# A helical minibinder against an archaeal 6-pyruvoyl tetrahydropterin synthase

Our target was an archaeal 6-pyruvoyl tetrahydropterin synthase, or one domain of it: MQVKMDGWQAGLRFSAAHFIPSHNKCSRLHGHDYAIMVRIWGDPVDGIVVDYDDITRYVMSIIGVMDHKLLIPIRSDVIKHVCRNGVCEISYNDKKLSVAESDVCLCDTTSSSSEDLSKHISMKLAEKLKDAKNVKGLEIGVQEGPGQGAYSEVIINE

We began with this 86-residue minibinder: SNLSPEEERERRRLDLELSTTVNDIIDMVLEFDKLGTDESYDLAQESMERLQAIVINPNMSLKEKVERAEALKAEAEVQLEEAKNQ

Modelled complex:
Amino acid sequence: MQVKMDGWQAGLRFSAAHFIPSHNKCSRLHGHDYAIMVRIWGDPVDGIVVDYDDITRYVMSIIGVMDHKLLIPIRSDVIKHVCRNGVCEISYNDKKLSVAESDVCLCDTTSSSSEDLSKHISMKLAEKLKDAKNVKGLEIGVQEGPGQGAYSEVIINE
Amino acid sequence: SNLSPEEERERRRLDLELSTTVNDIIDMVLEFDKLGTDESYDLAQESMERLQAIVINPNMSLKEKVERAEALKAEAEVQLEEAKNQ
Repeated sequence: MQVKMDGWQAGLRFSAAHFIPSHNKCSRLHGHDYAIMVRIWGDPVDGIVVDYDDITRYVMSIIGVMDHKLLIPIRSDVIKHVCRNGVCEISYNDKKLSVAESDVCLCDTTSSSSEDLSKHISMKLAEKLKDAKNVKGLEIGVQEGPGQGAYSEVIINE
Repeated sequence: SNLSPEEERERRRLDLELSTTVNDIIDMVLEFDKLGTDESYDLAQESMERLQAIVINPNMSLKEKVERAEALKAEAEVQLEEAKNQ
């Protein structure tokens, strides 16, 4: 049994700035409106796999810290950051940025691509659901525009 | 990959444990930064550098990354509690 949420219609959305150092155009600072596509499957308990209000609350708590932020992947070996006195100094390739620390989100990812963000968000949702023993897995899609996204799957409670 | 079903389950468990532990450390780095002292900024920078040395290392097994990240988390918890009492 599975449940699905379309983040464009359900309001599971955030806006963020990012860059991808290895790409031509995407190595420039730019931003997207993101929507989160959610699929969760498992064995129903009293007819329910997971309450939609719980999914909304969990996903919004995960993406809320990313909203209106510059995303900085901490697993990158090419993006460097030093945050001190309320300012983050960020460098990659031959570029330097100085950004208010409150405008930065440090992400446990190698890059800020839709692929890596989908993995990041999926792992954080899996942690929130690990104690729901009827839940067997989840899939997160991160779309940068309607119909354009990357998806990651996490299997839990095997 | 030719991992057995049991090895795949263990890998998934370790992946989730690592992700959880790494994100807990990132949250503590943010707490250090909020304290706003030179000492707390130094602790934040040191903790982030040590975390990156673990997660970026291509020669460290997943199990070793989890063990080292958990040790770092435990040390950071003590340091954060000490910093809050100053």

The binder's first helix ran from the target's terminal Glu158, across helical Met123, Ala126 and Glu127, to Asp108 and Glu101. Its second helix met the target's Ile74 and Arg75 loop, then His81, Arg84 and Asn85. Every structure and binding outcome here was computed, and none was measured.

Each design was built from, and compared with, the best so far, which I'll call the reference.

## The Ile74 loop and the Met123 helix

The first design was Met48Tyr + Gln52Phe + Val55Ser, on the second helix. Met48 had rested against the target's Ile74 and His81, Gln52 had hydrogen-bonded to its Ile74 backbone, and Val55 had touched its Arg75. Given these substitutions, the model expected greatly diminished binding. The binder could not be placed reliably; perhaps the rings crowded the loop, or the lost hydrogen-bonding group mattered.

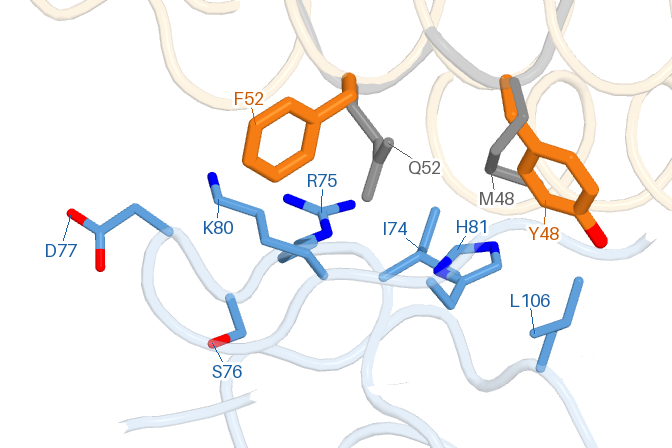
Met48Tyr + Gln52Phe overlaid on the earlier pose near Ile74 and His81, with old side chains gray, new ones orange and target residues blue. These views use one predicted model apiece and draw its polar contacts as dashes; a bond that most other predictions lack is treated as absent in the text.

Next came Leu16Ile + Asp33Phe + Gln52Ala. On the first helix, Leu16 had covered the target's Met123, Ala126 and Glu127, and Asp33 had adjoined its Glu101; Gln52 had held the loop backbone. This variant would presumably bind far more weakly than the reference. No dependable complex emerged, so we could not assign blame.

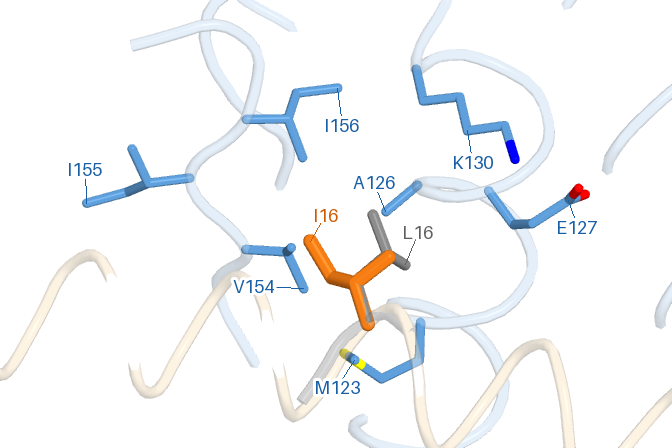
Leu16Ile overlaid on the earlier pose, beside target Met123, Ala126 and Glu127.

Leu18Lys changed a first-helix residue that had only grazed the target's Arg75. The likely effect was much weaker predicted binding. The binder's placement became uncertain. So faint a contact explained little, though lysine might have repelled the arginine.

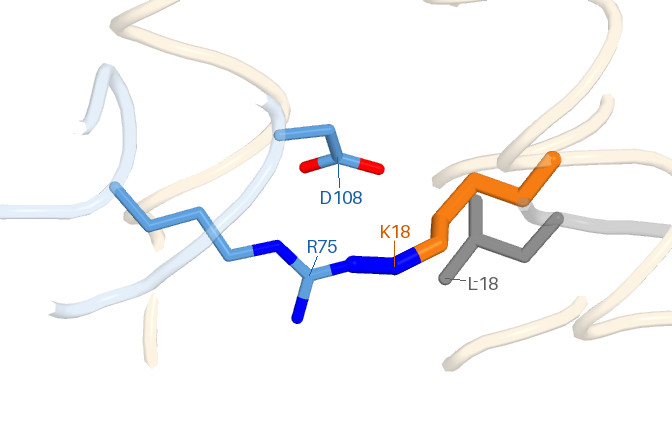
Leu18Lys beside target Arg75 and Asp108.

Asp38Gln + Asp42Glu + Met48Ser altered both second-helix aspartates that had salt-bridged to the target's Arg84, plus the methionine over its Ile74 and His81. The model expected sharply diminished binding. It found no convincing arrangement, possibly because a charge and a nonpolar contact disappeared together.

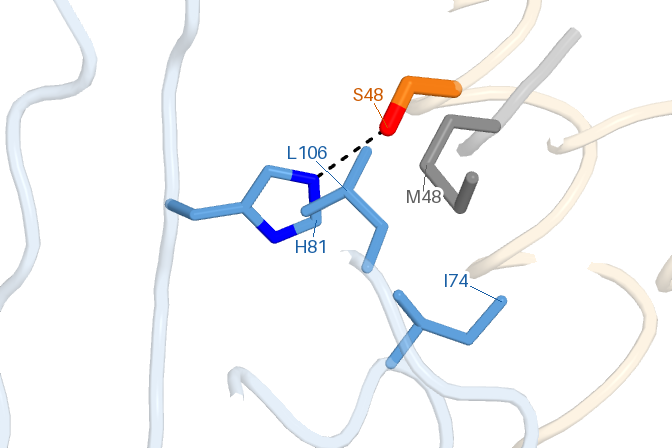
Met48Ser beside target Ile74, His81 and Leu106.

Leu16Val shortened the leucine lying across the target's Met123, Ala126 and Glu127. This design was predicted to bind far more weakly than the reference. Valine only brushed Met123 and Glu127. The binder's Arg12, Thr20 and Ile26 also lost their respective contacts with Glu158, Glu127 and Asp108, suggesting that leucine's reach helped seat the whole helix.

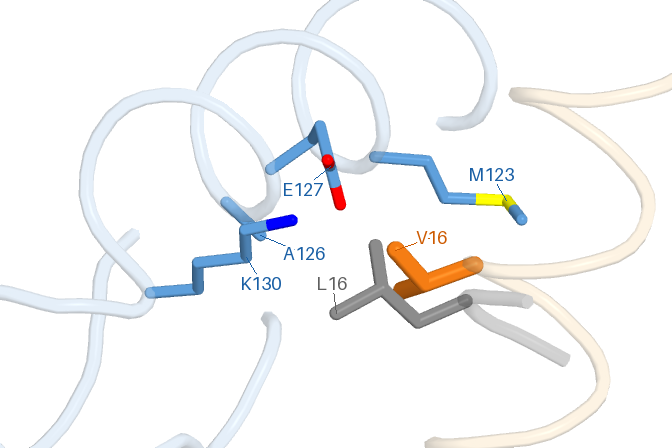
Leu16Val facing target Met123, Ala126 and Glu127.

## The charged edges and the loop backbone

In Arg12His + Asn23Tyr + Asp42Tyr, Arg12 and Asp42 had formed salt bridges with the target's Glu158 and Arg84, while Asn23 had skimmed its Asp108, His120 and Lys124. The computed effect was that binding got much weaker. Tyr23 lay against the target's Cys107 and Lys124 and hydrogen-bonded to His120 and the Asp108 backbone. But both salt bridges vanished, and packing shifted along the first helix, apparently outweighing those gains.

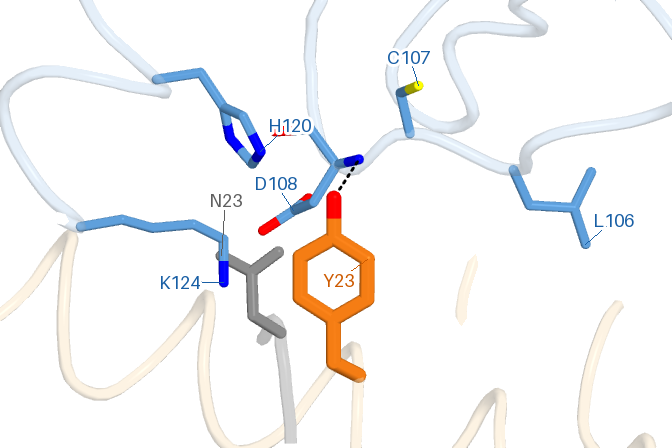
Asn23Tyr among target Cys107, Asp108, His120 and Lys124.

Arg9Tyr + Asp38Ala + Asp42Asn replaced the first-helix arginine touching the target's Glu158 and both partners of its Arg84. Given this trio, the model expected severely diminished binding. It settled on no clear binding mode, and leaving Arg84 without either acid was a plausible cause.

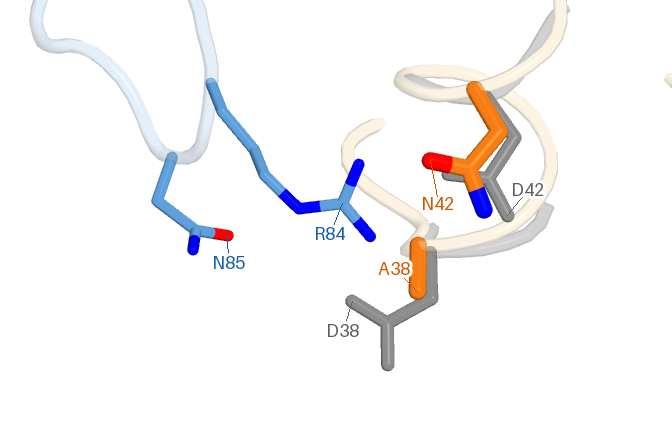
Asp38Ala + Asp42Asn overlaid on the earlier pose, near target Arg84 and Asn85.

Then came Arg9Lys + Gln52Arg + Ile56Met, at positions that had touched the target's Glu158, Ile74 backbone and Arg75, respectively. This variant was predicted to bind more strongly, and it became the reference, carrying all three substitutions forward.

Lys9 hydrogen-bonded to the Glu158 backbone. Arg52 bonded to the backbone at both Ile74 and Ser76, despite the target's positive Lys80 nearby, and Met56 reached Asp77 as well as Arg75. Longer, flexible side chains may have suited this loop, though no substitution could take sole credit.

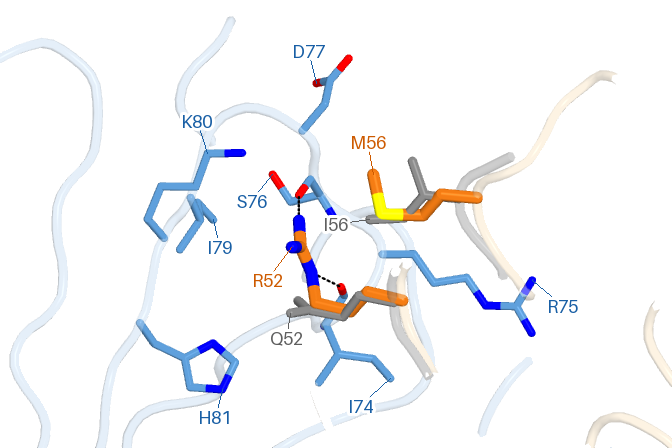
Gln52Arg + Ile56Met along target Ile74, Arg75, Ser76 and Asp77.

## The surface around Glu101 and Asp108

Val22Ile + Ile26Phe + Asp33Glu enlarged three first-helix residues. Val22 had contacted the target's Asp108, Ile26 its Ile74 and Asp108, and Asp33 its Glu101. The modelled effect was far weaker binding. No trustworthy placement remained. The added bulk may not have fitted, and glutamate kept a negative charge at position 33.

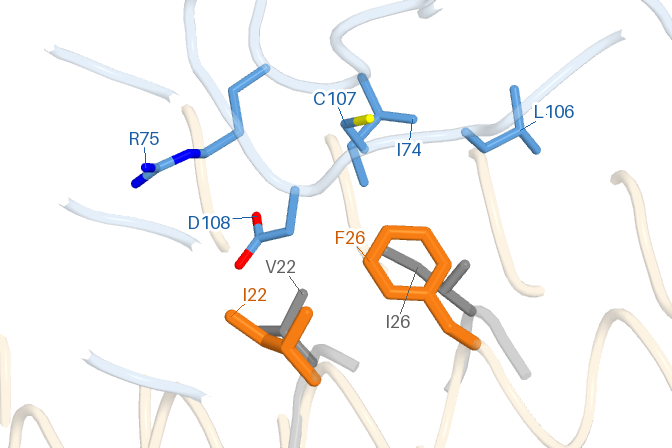
Val22Ile + Ile26Phe near target Ile74, Leu106 and Asp108.

Asp33Trp changed only the aspartate beside the target's likewise negative Glu101. Given this substitution, the model expected improved binding, and the design became the reference.

Trp33 nestled against the target's Cys83, Cys88, Glu101 and Leu106. The binder's Ile26 now reached Leu106, and its Tyr41 gained contact with Cys83 and a hydrogen bond to the Gly86 backbone, although its Thr20 lost a hydrogen bond to Glu127. Tryptophan probably both relieved charge repulsion and covered a largely nonpolar patch.

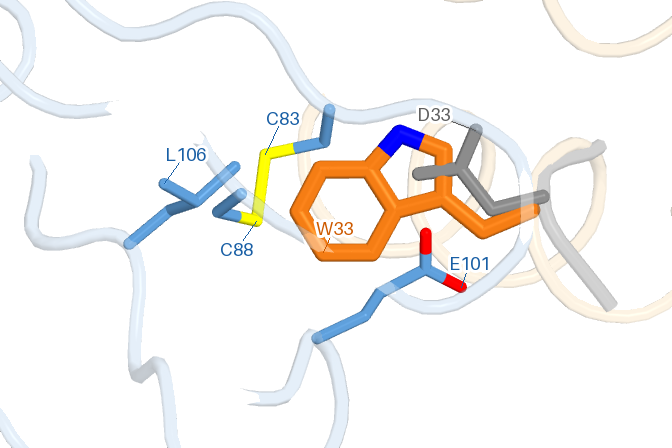
Asp33Trp beside target Cys83, Cys88, Glu101 and Leu106.

Ile26Val + Trp33His + Met48Asn changed that tryptophan, the isoleucine against the target's Ile74, Leu106 and Asp108, and the methionine against its Ile74 and His81. This variant was expected to bind far more weakly than the reference. Its position on the target was unresolved, perhaps because smaller or more polar side chains covered the nonpolar surface poorly.

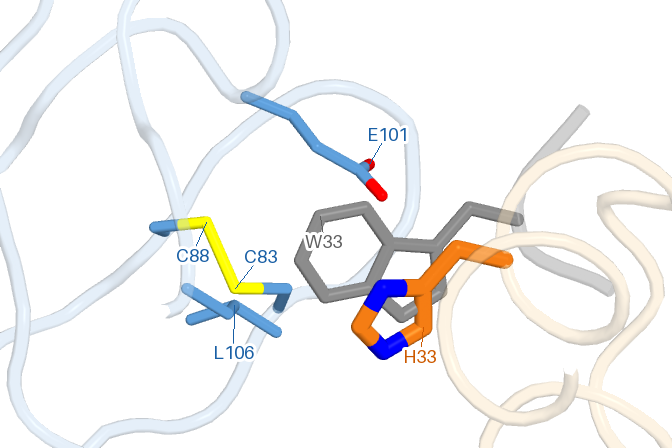
Trp33His beside target Cys83, Cys88, Glu101 and Leu106.

## Glu127 and the target's C-terminus

Thr20Val swapped a hydroxyl for a methyl where the first helix leaned on the target's Glu127. The predicted effect was that binding got neither stronger nor weaker, so threonine stayed. Valine kept the contact, suggesting that shape mattered more than the hydroxyl.

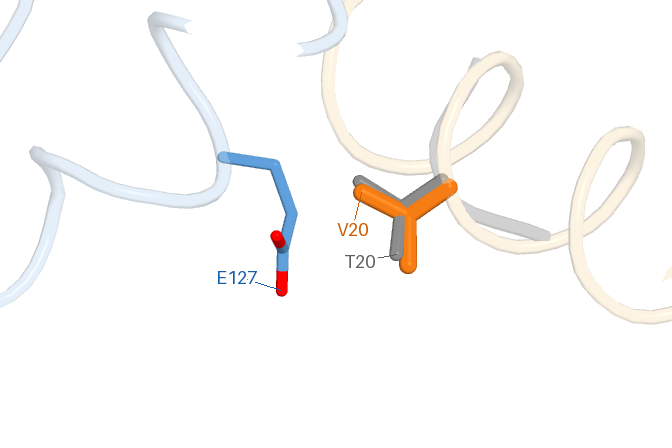
Thr20Val next to target Glu127.

Lys9Phe replaced the lysine that had touched the target's Glu158 and bonded to its backbone. The model expected essentially unaltered binding, and lysine stayed. Phenylalanine scarcely reached Glu158, so this peripheral contact probably contributed little.

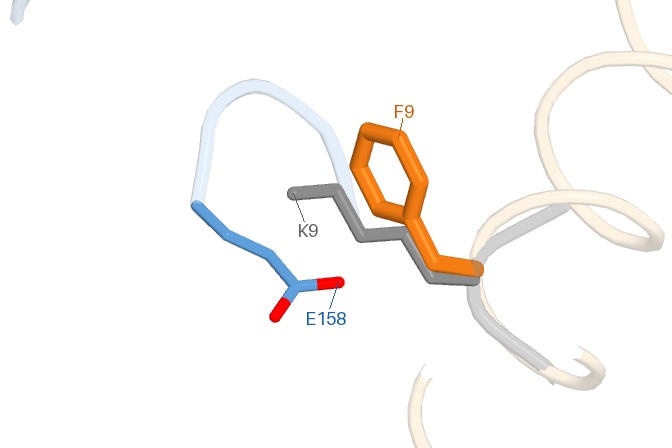
Lys9Phe next to target Glu158.

## Along the second helix

Met48Leu revisited the methionine on the target's Ile74 and His81. Predicted binding was on par with the reference, which was retained. Leucine met the same residues, so a similarly sized nonpolar side chain seemed sufficient.

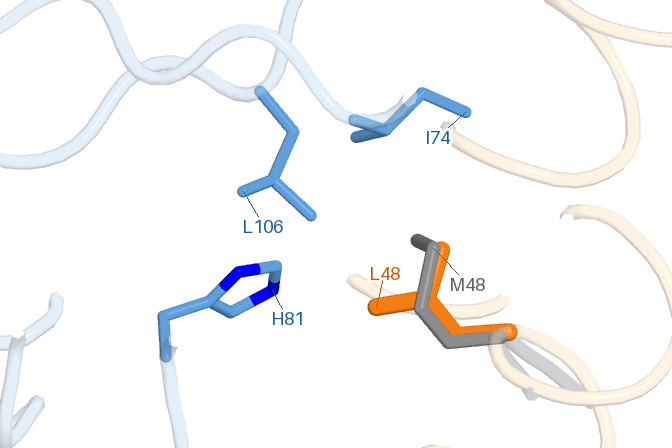
Met48Leu beside target Ile74, His81 and Leu106.

In Tyr41Asn + Leu51His + Met56His, Tyr41 had lain along the target's Cys83, Arg84 and Asn85, hydrogen-bonding to Glu101 and the Asn85 and Gly86 backbone. Leu51 had touched the target's Ile74, and Met56 its Arg75 and Asp77. The expected effect was much weaker binding. The model offered no reliable complex, plausibly because the polar replacements disrupted packing along the helix.

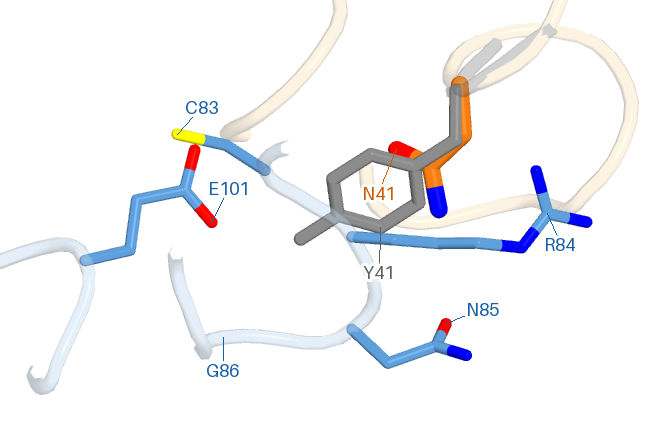
Tyr41Asn near target Cys83, Arg84, Asn85, Gly86 and Glu101.

## The whole interface

The best design was Arg9Lys + Asp33Trp + Gln52Arg + Ile56Met, predicted to bind far better than the start: SNLSPEEEKERRRLDLELSTTVNDIIDMVLEFWKLGTDESYDLAQESMERLRAIVMNPNMSLKEKVERAEALKAEAEVQLEEAKNQ

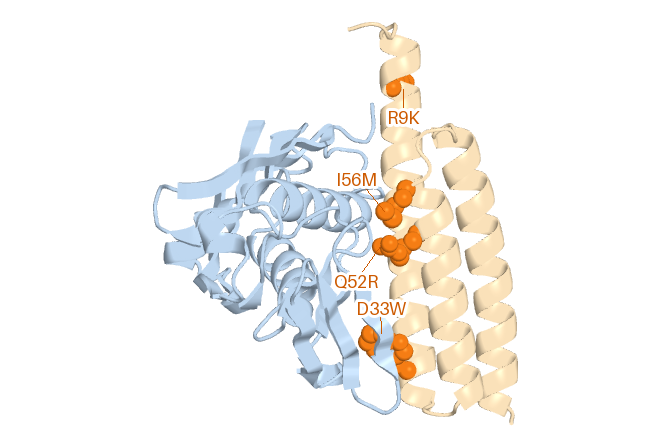
The final complex, with the target pale blue, the binder pale orange and the substituted side chains as orange spheres.

So what did this target want? On the binder's first helix, the predictions favored tryptophan at 33, over the target's cysteines and Leu106, and leucine rather than valine at 16, against its Met123 helix. On the second helix, methionine and leucine served equally at 48. Positions 9 and 20 tolerated the single substitutions tried.

Combined substitutions gave less certain advice. They favored long side chains at binder positions 52 and 56, with arginine bonding to the loop backbone and methionine lying alongside. They also supported keeping the binder's Ile26, Tyr41 and Leu51 for packing, its Arg12 opposite the target's Glu158, and its Asp38 and Asp42 opposite Arg84.

The predictions argued against lysine at binder position 18 and, more tentatively, against crowding the target's Ile74 with aromatic rings, making the packing residues polar, or trading salt bridges for new contacts elsewhere.